# Walking a nanobody through edits against a YCII-related domain protein

The target is the YCII-related domain protein from Actinomycetes.

Target sequence: MSSYLLSVYNPAGSHEREFGPYPNAADMEAAFARTAEFNEFLQNSGTLVFAAGLSAPTLGVTVAPDGALIDGPAFHAESYLGGFWIIRAADFDVATRIAAQAAVACGGKVEVRQMESPED

Starting nanobody, the binder: QVQLVESGGGLVQAGGSLRLSCGASGTIFKFYNMGWYRQASGKQRELVASIFTSGSTKYADSVKGRFTISRDNAKNTVYLQMNSLKPEDTAVYYCKAYRWSLFGYAAYWGQGTQVTVSS

In silico complex, binder last:
């Protein structure tokens, strides 16, 4: 069993729209319902390690090595990390199948990366 | 959990001005986008103005150039300065706080404040 990071990226400007990346309230509510159901599945199967949504990128601060504080994200980008799941799966193929369910649930792309273990 | 309280409504003659305030209780204000909405009798509630956490603003076409939304995060307050008021601006004005994240949408509404513009 290895751990995998499943990351959701939202287009820049999503937090300046009433329904975020969704075109309307109905689509947003449907996505949240599917995501809640997906999260329950992960919990009941013992697959979920941790999950969180993140605040808007403009509410963040970037800290430089010299301690300087720069308001907002580290880079200008077309998309920013909006949230993630950390899951346990037997291998990358299993993690990818789980990520496919996550992508259907949230209605967006989900990036899958294996978390490295320093004790291996 | 979050309470929003509007104030500053009232009766004003056409061409006059009013300043609406919306105070938020709690520590969530800086994490939320804020908006003013209005509902005239017998009509659907409509967006008037929004101010985002970034400080960016948006306005309904019907109020551009006459209304200004602003926020003071230190006072947990959002304002709507309404100038050159018209009888068509008569409505109950509601404050809204909202945000979305991967796992949900949170939105809160105030109780509303009446604005009446006489000719």
């Amino acid at each position: 069993m290895s751990s995998y990071l499943l990351s959701v990226y939202n287009p820049a400007g999503s937090h300046e729209r009433e329904f975020g990346p969704y075109p309307n309230a109905a689509d947003m509510e449907a996505a949240f319902a599917r995501t809640a159901e997906f999260n329950e599945f992960l919990q009941n199967s013992g697959t979920l390690v941790f999950a969180a949504g993140l605040s808007a990128p403009t509410l963040g601060v970037t800290v430089a090595p010299d301690g300087a504080l720069i308001d907002g994200p580290a880079f200008h980008a077309e998309s920013y990390l909006g949230g993630f799941w950390i899951i346990r799966a037997a291998d990358f193929d299993v993690a990818t199948r789980i990520a496919a369910q996550a992508a259907v649930a949230c209605g967006g792309k989900v990036e899958v990366r294996q978390m490295e273990s320093p004790e291996d | 959990q979050v309470q929003l309280v509007e104030s500053g409504g009232g009766l004003v003659q056409a061409g006059g001005s009013l300043r609406l305030s919306c105070g938020a209780s709690g520590t969530i204000f800086k994490f939320y986008n804020m908006g003013w909405y209005r509902q005239a009798s017998g009509k659907q509630r409509e967006l008037v103005a929004s101010i985002f956490t970034s400080g960016s603003t948006k306005y309904a076409d019907s109020v551009k150039g006459r209304f200004t939304i602003s926020r003071d995060n230190a006072k947990n307050t959002v304002y709507l300065q309404m100038n050159s008021l018209k009888p068509e601006d008569t409505a109950v004005y509601y404050c809204k706080a909202y945000r979305w994240s991967l796992f949900g949408y949170a939105a809160y509404w105030g109780q509303g404040t009446q604005v009446t513009v006489s000719s």

Every structure and every binding outcome described here is computed, not measured. Residue numbers run sequentially along each chain as shown.

1. The first variant carries one edit, S54L, and is compared with the parent, meaning the best design so far, which here is the starting nanobody. S54 sits in CDR2, where it hydrogen-bonds to the target's E16 and rests against the target's T58. It would seem from the prediction that S54L leaves affinity for the target lower. The model no longer places residue 54 with confidence, so both contacts become uncertain. A likely reason is that leucine is bulkier than serine and nonpolar, a poor match for the space beside a charged glutamate. The parent stays as it was.

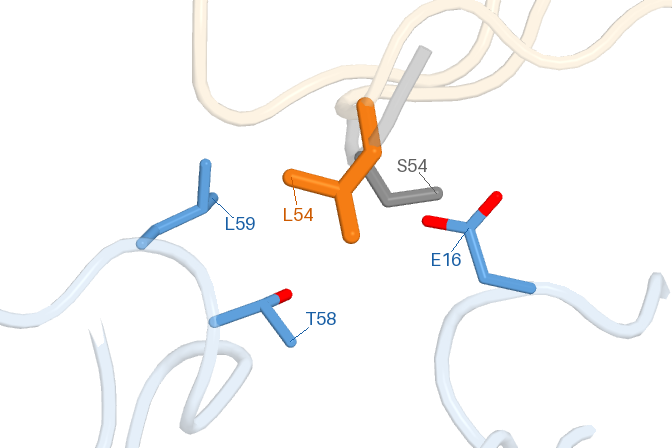
Close-up of the S54L edit, with the old side chain in gray, the new one in orange, and the target's E16, T58 and L59 in blue. Dashes in these pictures mark polar contacts in a single prediction; the description keeps to bonds found in a majority of the models.

2. Next comes Y98L, in CDR3. In the parent, Y98 lies against the target's E18. The predicted affinity change for Y98L is flagged as flat: the variant ranks about level with the parent. L98 still lies against E18, so the contact survives the loss of the aromatic ring and its hydroxyl. Perhaps E18 asks only for some side-chain bulk here, which leucine supplies. The edit is not carried forward.

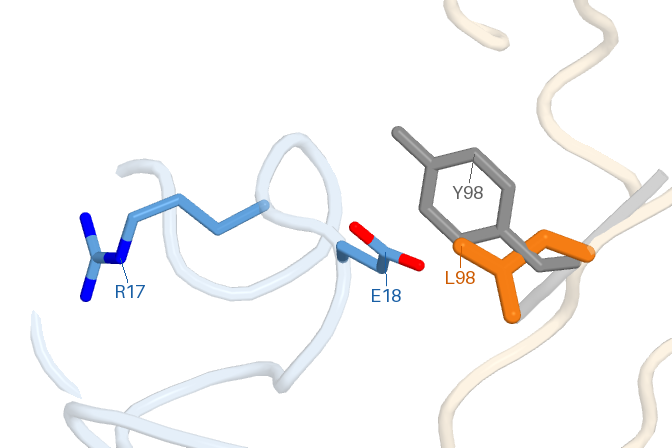
Close-up of the Y98L edit beside the target's R17 and E18.

3. This variant pairs two CDR3 edits, W100Y and Y105R. W100 touches a broad patch of the target, N10, S14, H15, G20 and P21, and also hydrogen-bonds to the backbone of S14. Y105 lies against the target's M28 and F32. The target bound by the W100Y, Y105R variant is predicted to associate less readily than it does with the parent. Neither new side chain settles into a trustworthy position. Tyrosine is smaller than tryptophan, and arginine brings a charge to nonpolar M28 and F32, so either edit could plausibly hurt; the pair cannot tell us which does. The parent is unchanged.

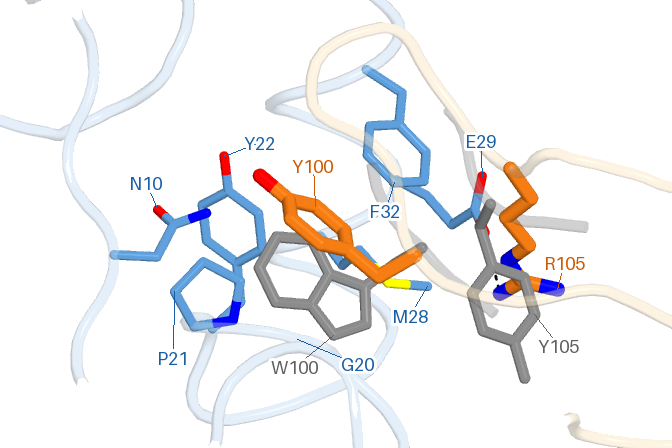
Close-up of the W100Y and Y105R edits, with the target's N10, G20, P21, Y22, M28, E29 and F32 drawn.

4. Position 98 is edited again, now as Y98P. The parent's Y98 still rests on the target's E18. Following Y98P, the modelled binder–target complex shows impaired binding. The placement of P98 is unreliable, so the contact with E18 can no longer be counted on. Proline restricts the backbone in a way leucine does not, which may be why this loop accepts one and not the other. The parent keeps its tyrosine.

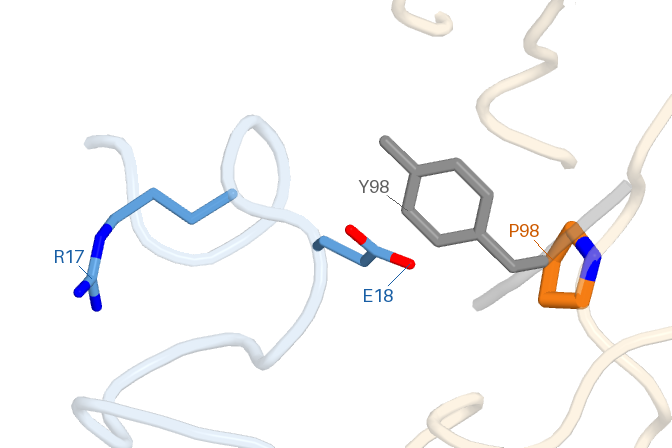
Close-up of the Y98P edit, laid onto the earlier design's pose, near the target's R17 and E18.

5. The edit here is F31E, in CDR1. F31 lies against the target's L59, an apparently natural pairing of two nonpolar side chains. From what the model says, F31E likely enhances binding. E31 still lies against L59. Elsewhere, the binder's Y98 gains a hydrogen bond to the backbone of the target's E16, while S56 loses its hydrogen bond to the E16 side chain. One bond gained and one lost do not explain the improvement, and a charged side chain on leucine is not an obvious gain. F31E is carried forward, and the parent now contains it.

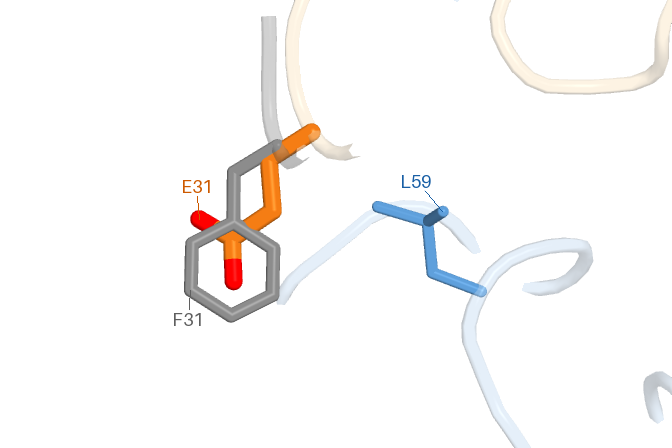
Close-up of the F31E edit beside the target's L59.

6. Four edits arrive together: N33Y in CDR1, and L102P, F103H and Y105P in CDR3. In the parent, N33 hydrogen-bonds to the backbone of the target's H15. L102 rests on V8, G82 and G83; F103 on T35, A51, A52, G53 and W85; and Y105 on M28 and F32. The four edits together are predicted to compromise affinity for the target severely. None of the new side chains has a dependable position. Two prolines in one loop and a more polar ring in place of F103 would be expected to disturb a largely nonpolar contact, but the blame cannot be divided among the four. The parent stays.

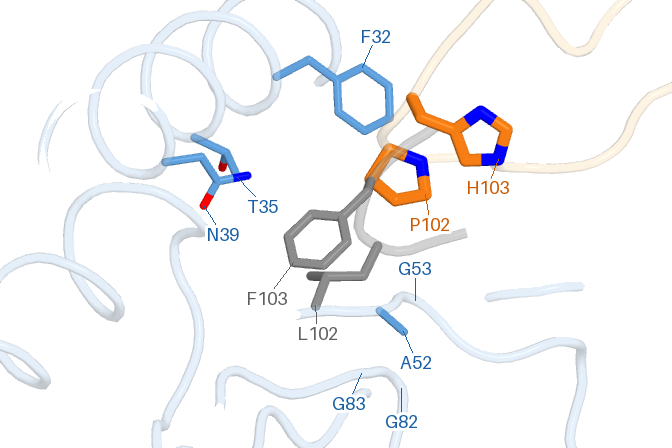
Close-up of the F103H and L102P edits, laid onto the earlier design's pose, with the target's F32, T35, N39, A52, G53, G82 and G83 drawn.

7. Now F103 is edited alone, as F103I. In the parent it touches the target's T35, A51, A52, G53 and W85. It would seem that F103I leaves predicted affinity for the target far lower. The model cannot place I103 reliably. Isoleucine is just as nonpolar as phenylalanine, so greasiness alone does not seem to be enough; the size and flatness of the aromatic ring probably matter to this pocket. The edit is dropped.

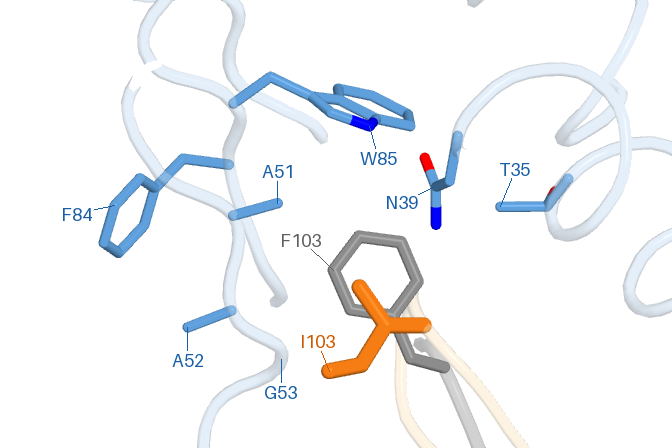
Close-up of the F103I edit among the target's T35, N39, A51, A52, G53, F84 and W85.

8. This variant combines N33H with F103W. N33 supplies the hydrogen bond to the backbone of the target's H15, and F103 fills the same pocket as before, against T35, A51, A52, G53 and W85. The predicted affinity flag for the pair reads down, and steeply. Both new side chains lack a confident placement. Tryptophan keeps an aromatic ring but is larger than phenylalanine, so it may not fit the space; the change at N33 could contribute too, and nothing here separates them. The parent is kept.

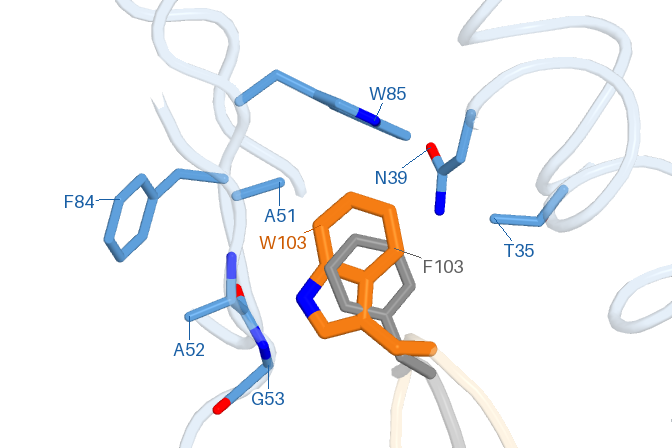
Close-up of the F103W edit among the target's T35, N39, A51, A52, G53, F84 and W85.

9. The edit is A107L, near the end of CDR3. A107 has no steady contact with the target. The target bound by the A107L variant is predicted to associate more readily than with the parent. L107 does no more than graze the target's E18. So slight a touch does not account for the gain, and the contacts offer no better explanation. A107L joins F31E in the parent.

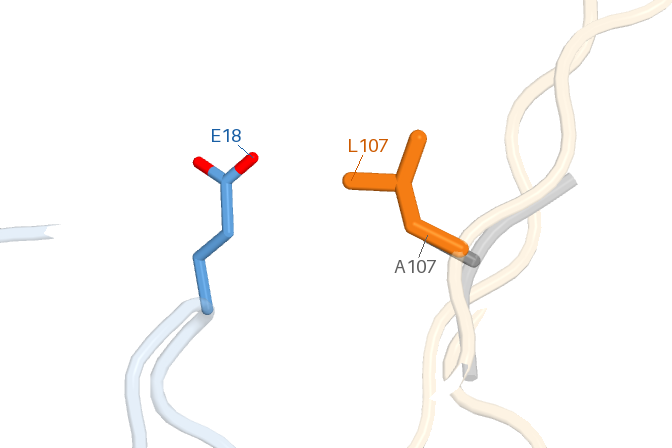
Close-up of the A107L edit near the target's E18.

10. Position 103 returns as F103M. The parent's F103 still lies against the target's T35, A51, A52, G53 and W85. Following F103M, the computed complex shows impaired binding. M103 keeps only G53 of those five neighbors. Nearby, the binder's Y105 gives up a hydrogen bond to the backbone of the target's E18 and rests instead on E18 and F19. Methionine is nonpolar but slim and flexible, and probably fills the pocket less well than a rigid ring. The parent retains F103.

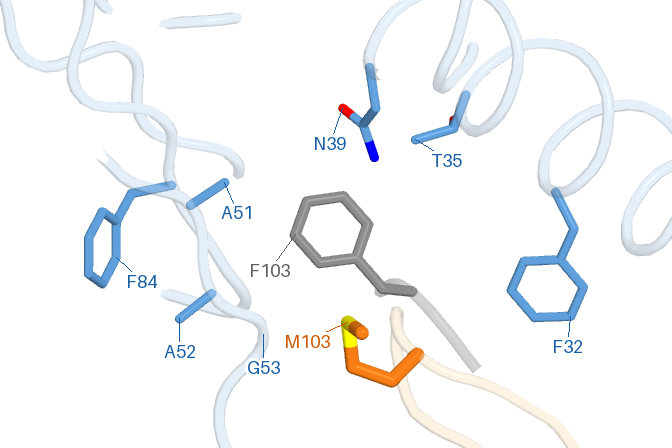
Close-up of the F103M edit, with the target's F32, T35, N39, A51, A52, G53 and F84 drawn.

11. The edit is S54Y, in CDR2. S54 hydrogen-bonds to the target's E16 and rests against T58. From what the model says, S54Y likely diminishes binding. Y54 does touch both E16 and T58, but the hydrogen bond to E16 is gone. The binder's T53 also loses a hydrogen bond to T58, and W100 loses its contact with the target's Y22. The likeliest reason is size: tyrosine, like the leucine tried here earlier, is much larger than serine and may push its neighbors out of place. The edit is not kept.

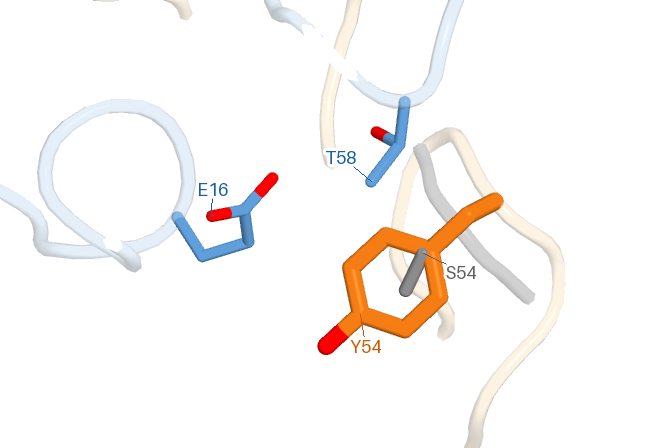
Close-up of the S54Y edit beside the target's E16 and T58.

12. The same serine is now changed to a small acid, S54D. The parent's S54 makes the same contacts as before, with the target's E16 and T58. The S54D edit is predicted to spare affinity for the target, leaving it about where it was. D54 still rests on T58 but no longer hydrogen-bonds to E16. One might expect two negative charges to repel each other, yet the predicted cost is negligible, and the contacts do not say why. Aspartate's modest size may help. The parent keeps serine.

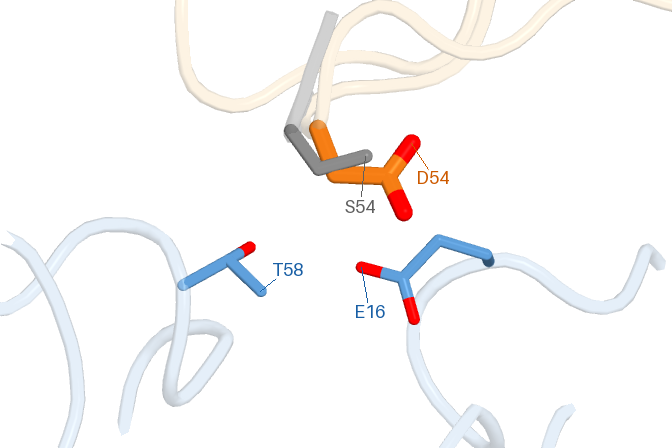
Close-up of the S54D edit beside the target's E16 and T58.

13. Two edits come together, F52A in CDR2 and Y98W in CDR3. F52 lies against the target's E16. Y98 hydrogen-bonds to the backbone of E16 and rests on R17 and E18. It would seem that the pair leaves predicted affinity for the target higher. A52 still touches E16, and the binder's N33 now reaches E16 as well. W98 rests on R17 and E18 and hydrogen-bonds to the backbone of R17, while T53 loses its hydrogen bond to T58. Tryptophan offers a large ring that can still hydrogen-bond, which suits this mixed surface, but the credit cannot be assigned to either edit. Both enter the parent, alongside F31E and A107L.

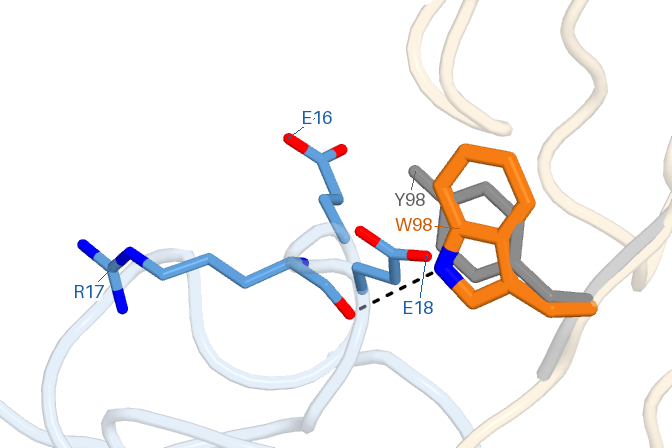
Close-up of the Y98W edit beside the target's E16, R17 and E18.

14. Four edits are made at once: I28N and K30R in CDR1, T53V in CDR2 and G104T in CDR3. I28 has no steady contact with the target, K30 brushes L59, T53 rests on L59, and G104 brushes F32. The predicted affinity flag for this variant reads up. N28 remains out of contact, and R30 and T104 make the same light touches as their predecessors. Only position 53 changes partners, with V53 resting on the target's E16 and T58. That shift may matter, but no variant isolates it, so the gain belongs to the group. All four edits are carried forward.

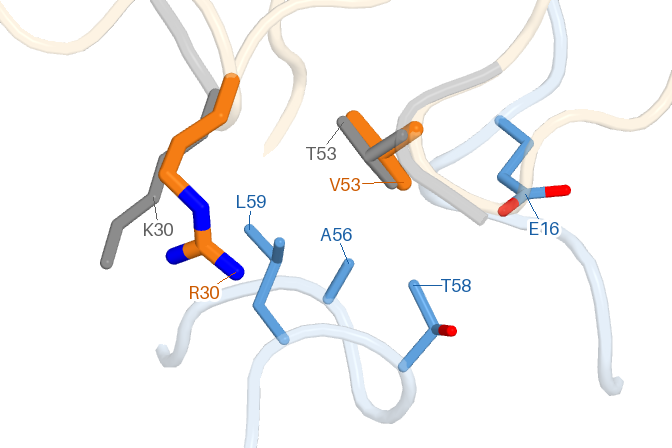
Close-up of the T53V and K30R edits, with the target's E16, A56, T58 and L59 drawn.

15. The edit is K58D, at the edge of CDR2, where K58 has no steady contact with the target. The target bound by the K58D variant is predicted to associate about as readily as with the parent. D58 makes no steady contact either. Swapping a positive charge for a negative one is a drastic change, so the flat result probably reflects distance from the target. The parent keeps its lysine.

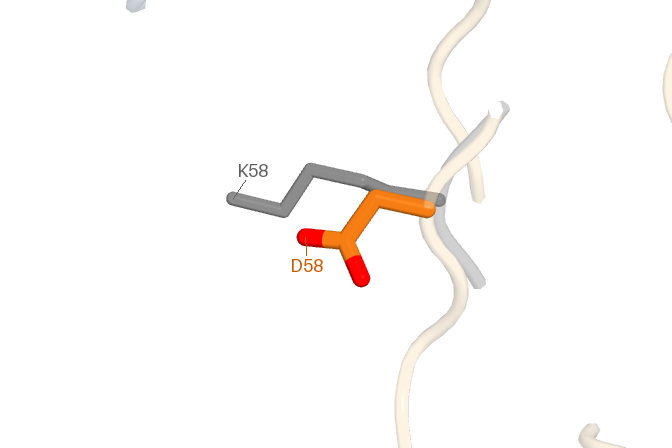
Close-up of the K58D edit, with no target residue close enough to be drawn.

16. This variant carries V53S in CDR2 with W100L, L102P and Y105N in CDR3. V53 rests on the target's E16 and T58. W100 now covers N10, S14, H15, G20, P21, Y22, M28 and F32. L102 lies against V8 and G83, and Y105 touches M28 and F32 while hydrogen-bonding to the backbone of E18. Following these edits, the modelled complex shows severely impaired binding. All four new side chains lack a reliable position. Replacing two aromatic rings with smaller side chains probably strips away much of the nonpolar contact, though the individual shares remain unknown. The parent stands.

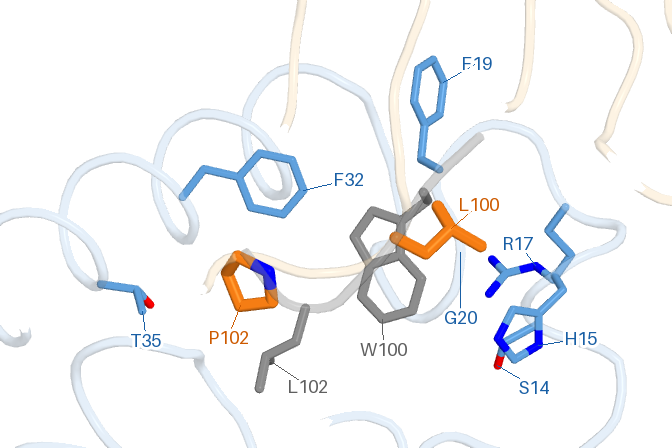
Close-up of the W100L and L102P edits, with the target's S14, H15, R17, F19, G20, F32 and T35 drawn.

17. Two edits are paired, S56R in CDR2 and R99K in CDR3. S56 only skims the target's E16, and R99 has no steady contact. From what the model says, the pair likely has no real effect on binding. R56 skims E16 much as serine did, K99 stays clear of the target, and the binder's F103 loses its contact with T35. R99K preserves the positive charge at a position away from the target, so little change is unsurprising there. Neither edit is kept.

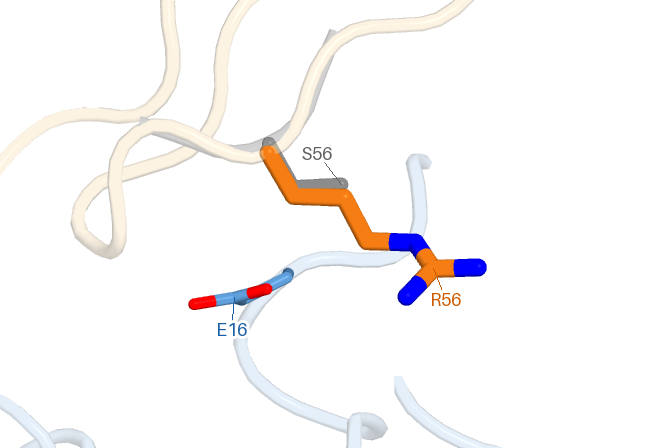
Close-up of the S56R edit, made together with R99K, beside the target's E16.

18. S56R is now tried by itself, against the same light touch between S56 and the target's E16. The edit is predicted to spare affinity for the target, neither raising nor lowering it noticeably. This time R56 forms a salt bridge with E16, as opposite charges allow. The bridge brings no predicted gain, possibly because both charged groups must give up water to pair. The parent keeps S56.

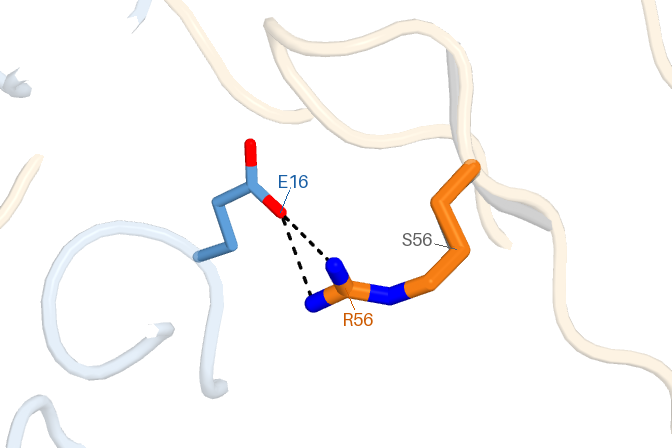
Close-up of the S56R edit, made alone, beside the target's E16.

The overall best is therefore the parent established by the fourteenth variant, predicted to bind far better than the starting nanobody. It carries I28N, K30R, F31E, F52A, T53V, Y98W, G104T and A107L.

Final nanobody: QVQLVESGGGLVQAGGSLRLSCGASGTNFREYNMGWYRQASGKQRELVASIAVSGSTKYADSVKGRFTISRDNAKNTVYLQMNSLKPEDTAVYYCKAWRWSLFTYALYWGQGTQVTVSS

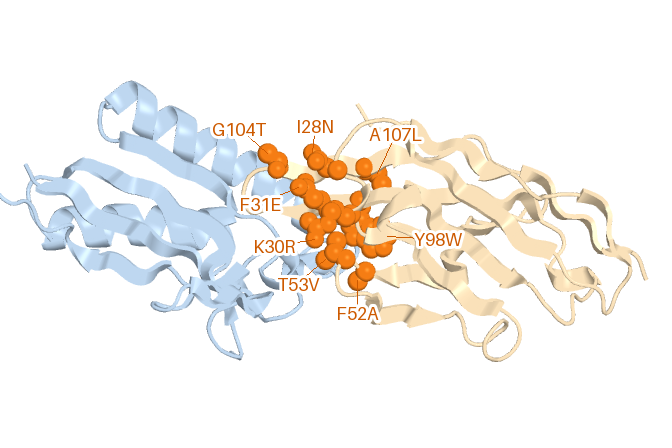
The whole final complex, with the target in pale blue, the binder in pale orange, and the side chains that differ from the start shown as orange spheres.

What does this target want from a binder? The predictions favor a CDR3 that presents nonpolar, mostly aromatic side chains to the target's own nonpolar surface. F103 is the clearest case: isoleucine and methionine each fail there alone, and tryptophan fails alongside N33H, so phenylalanine is the side chain to keep. W100, L102 and Y105 also make broad contacts, and every variant that changes them is predicted to be worse. Those edits always came in groups, however, so the importance of each remains an inference.

Around this core, the binder meets the target's E16–E18 stretch with polar and charged groups. K96 forms a salt bridge with E18, and N33 hydrogen-bonds to the backbone of H15; both are worth preserving, although K96 was never tested and N33 never alone. Position 98 accepts tyrosine or leucine, and tryptophan appears in an improved pair, but proline is best avoided. Position 54 favors a small side chain, serine or aspartate, over leucine or tyrosine.

F31E and A107L are each predicted to help on their own, for reasons the contacts leave open. Positions 56 and 58 tolerate a change of charge without predicted benefit, so an added salt bridge at the rim should not be assumed to pay. The predictions favor protecting the aromatic core first and adjusting the edges afterwards.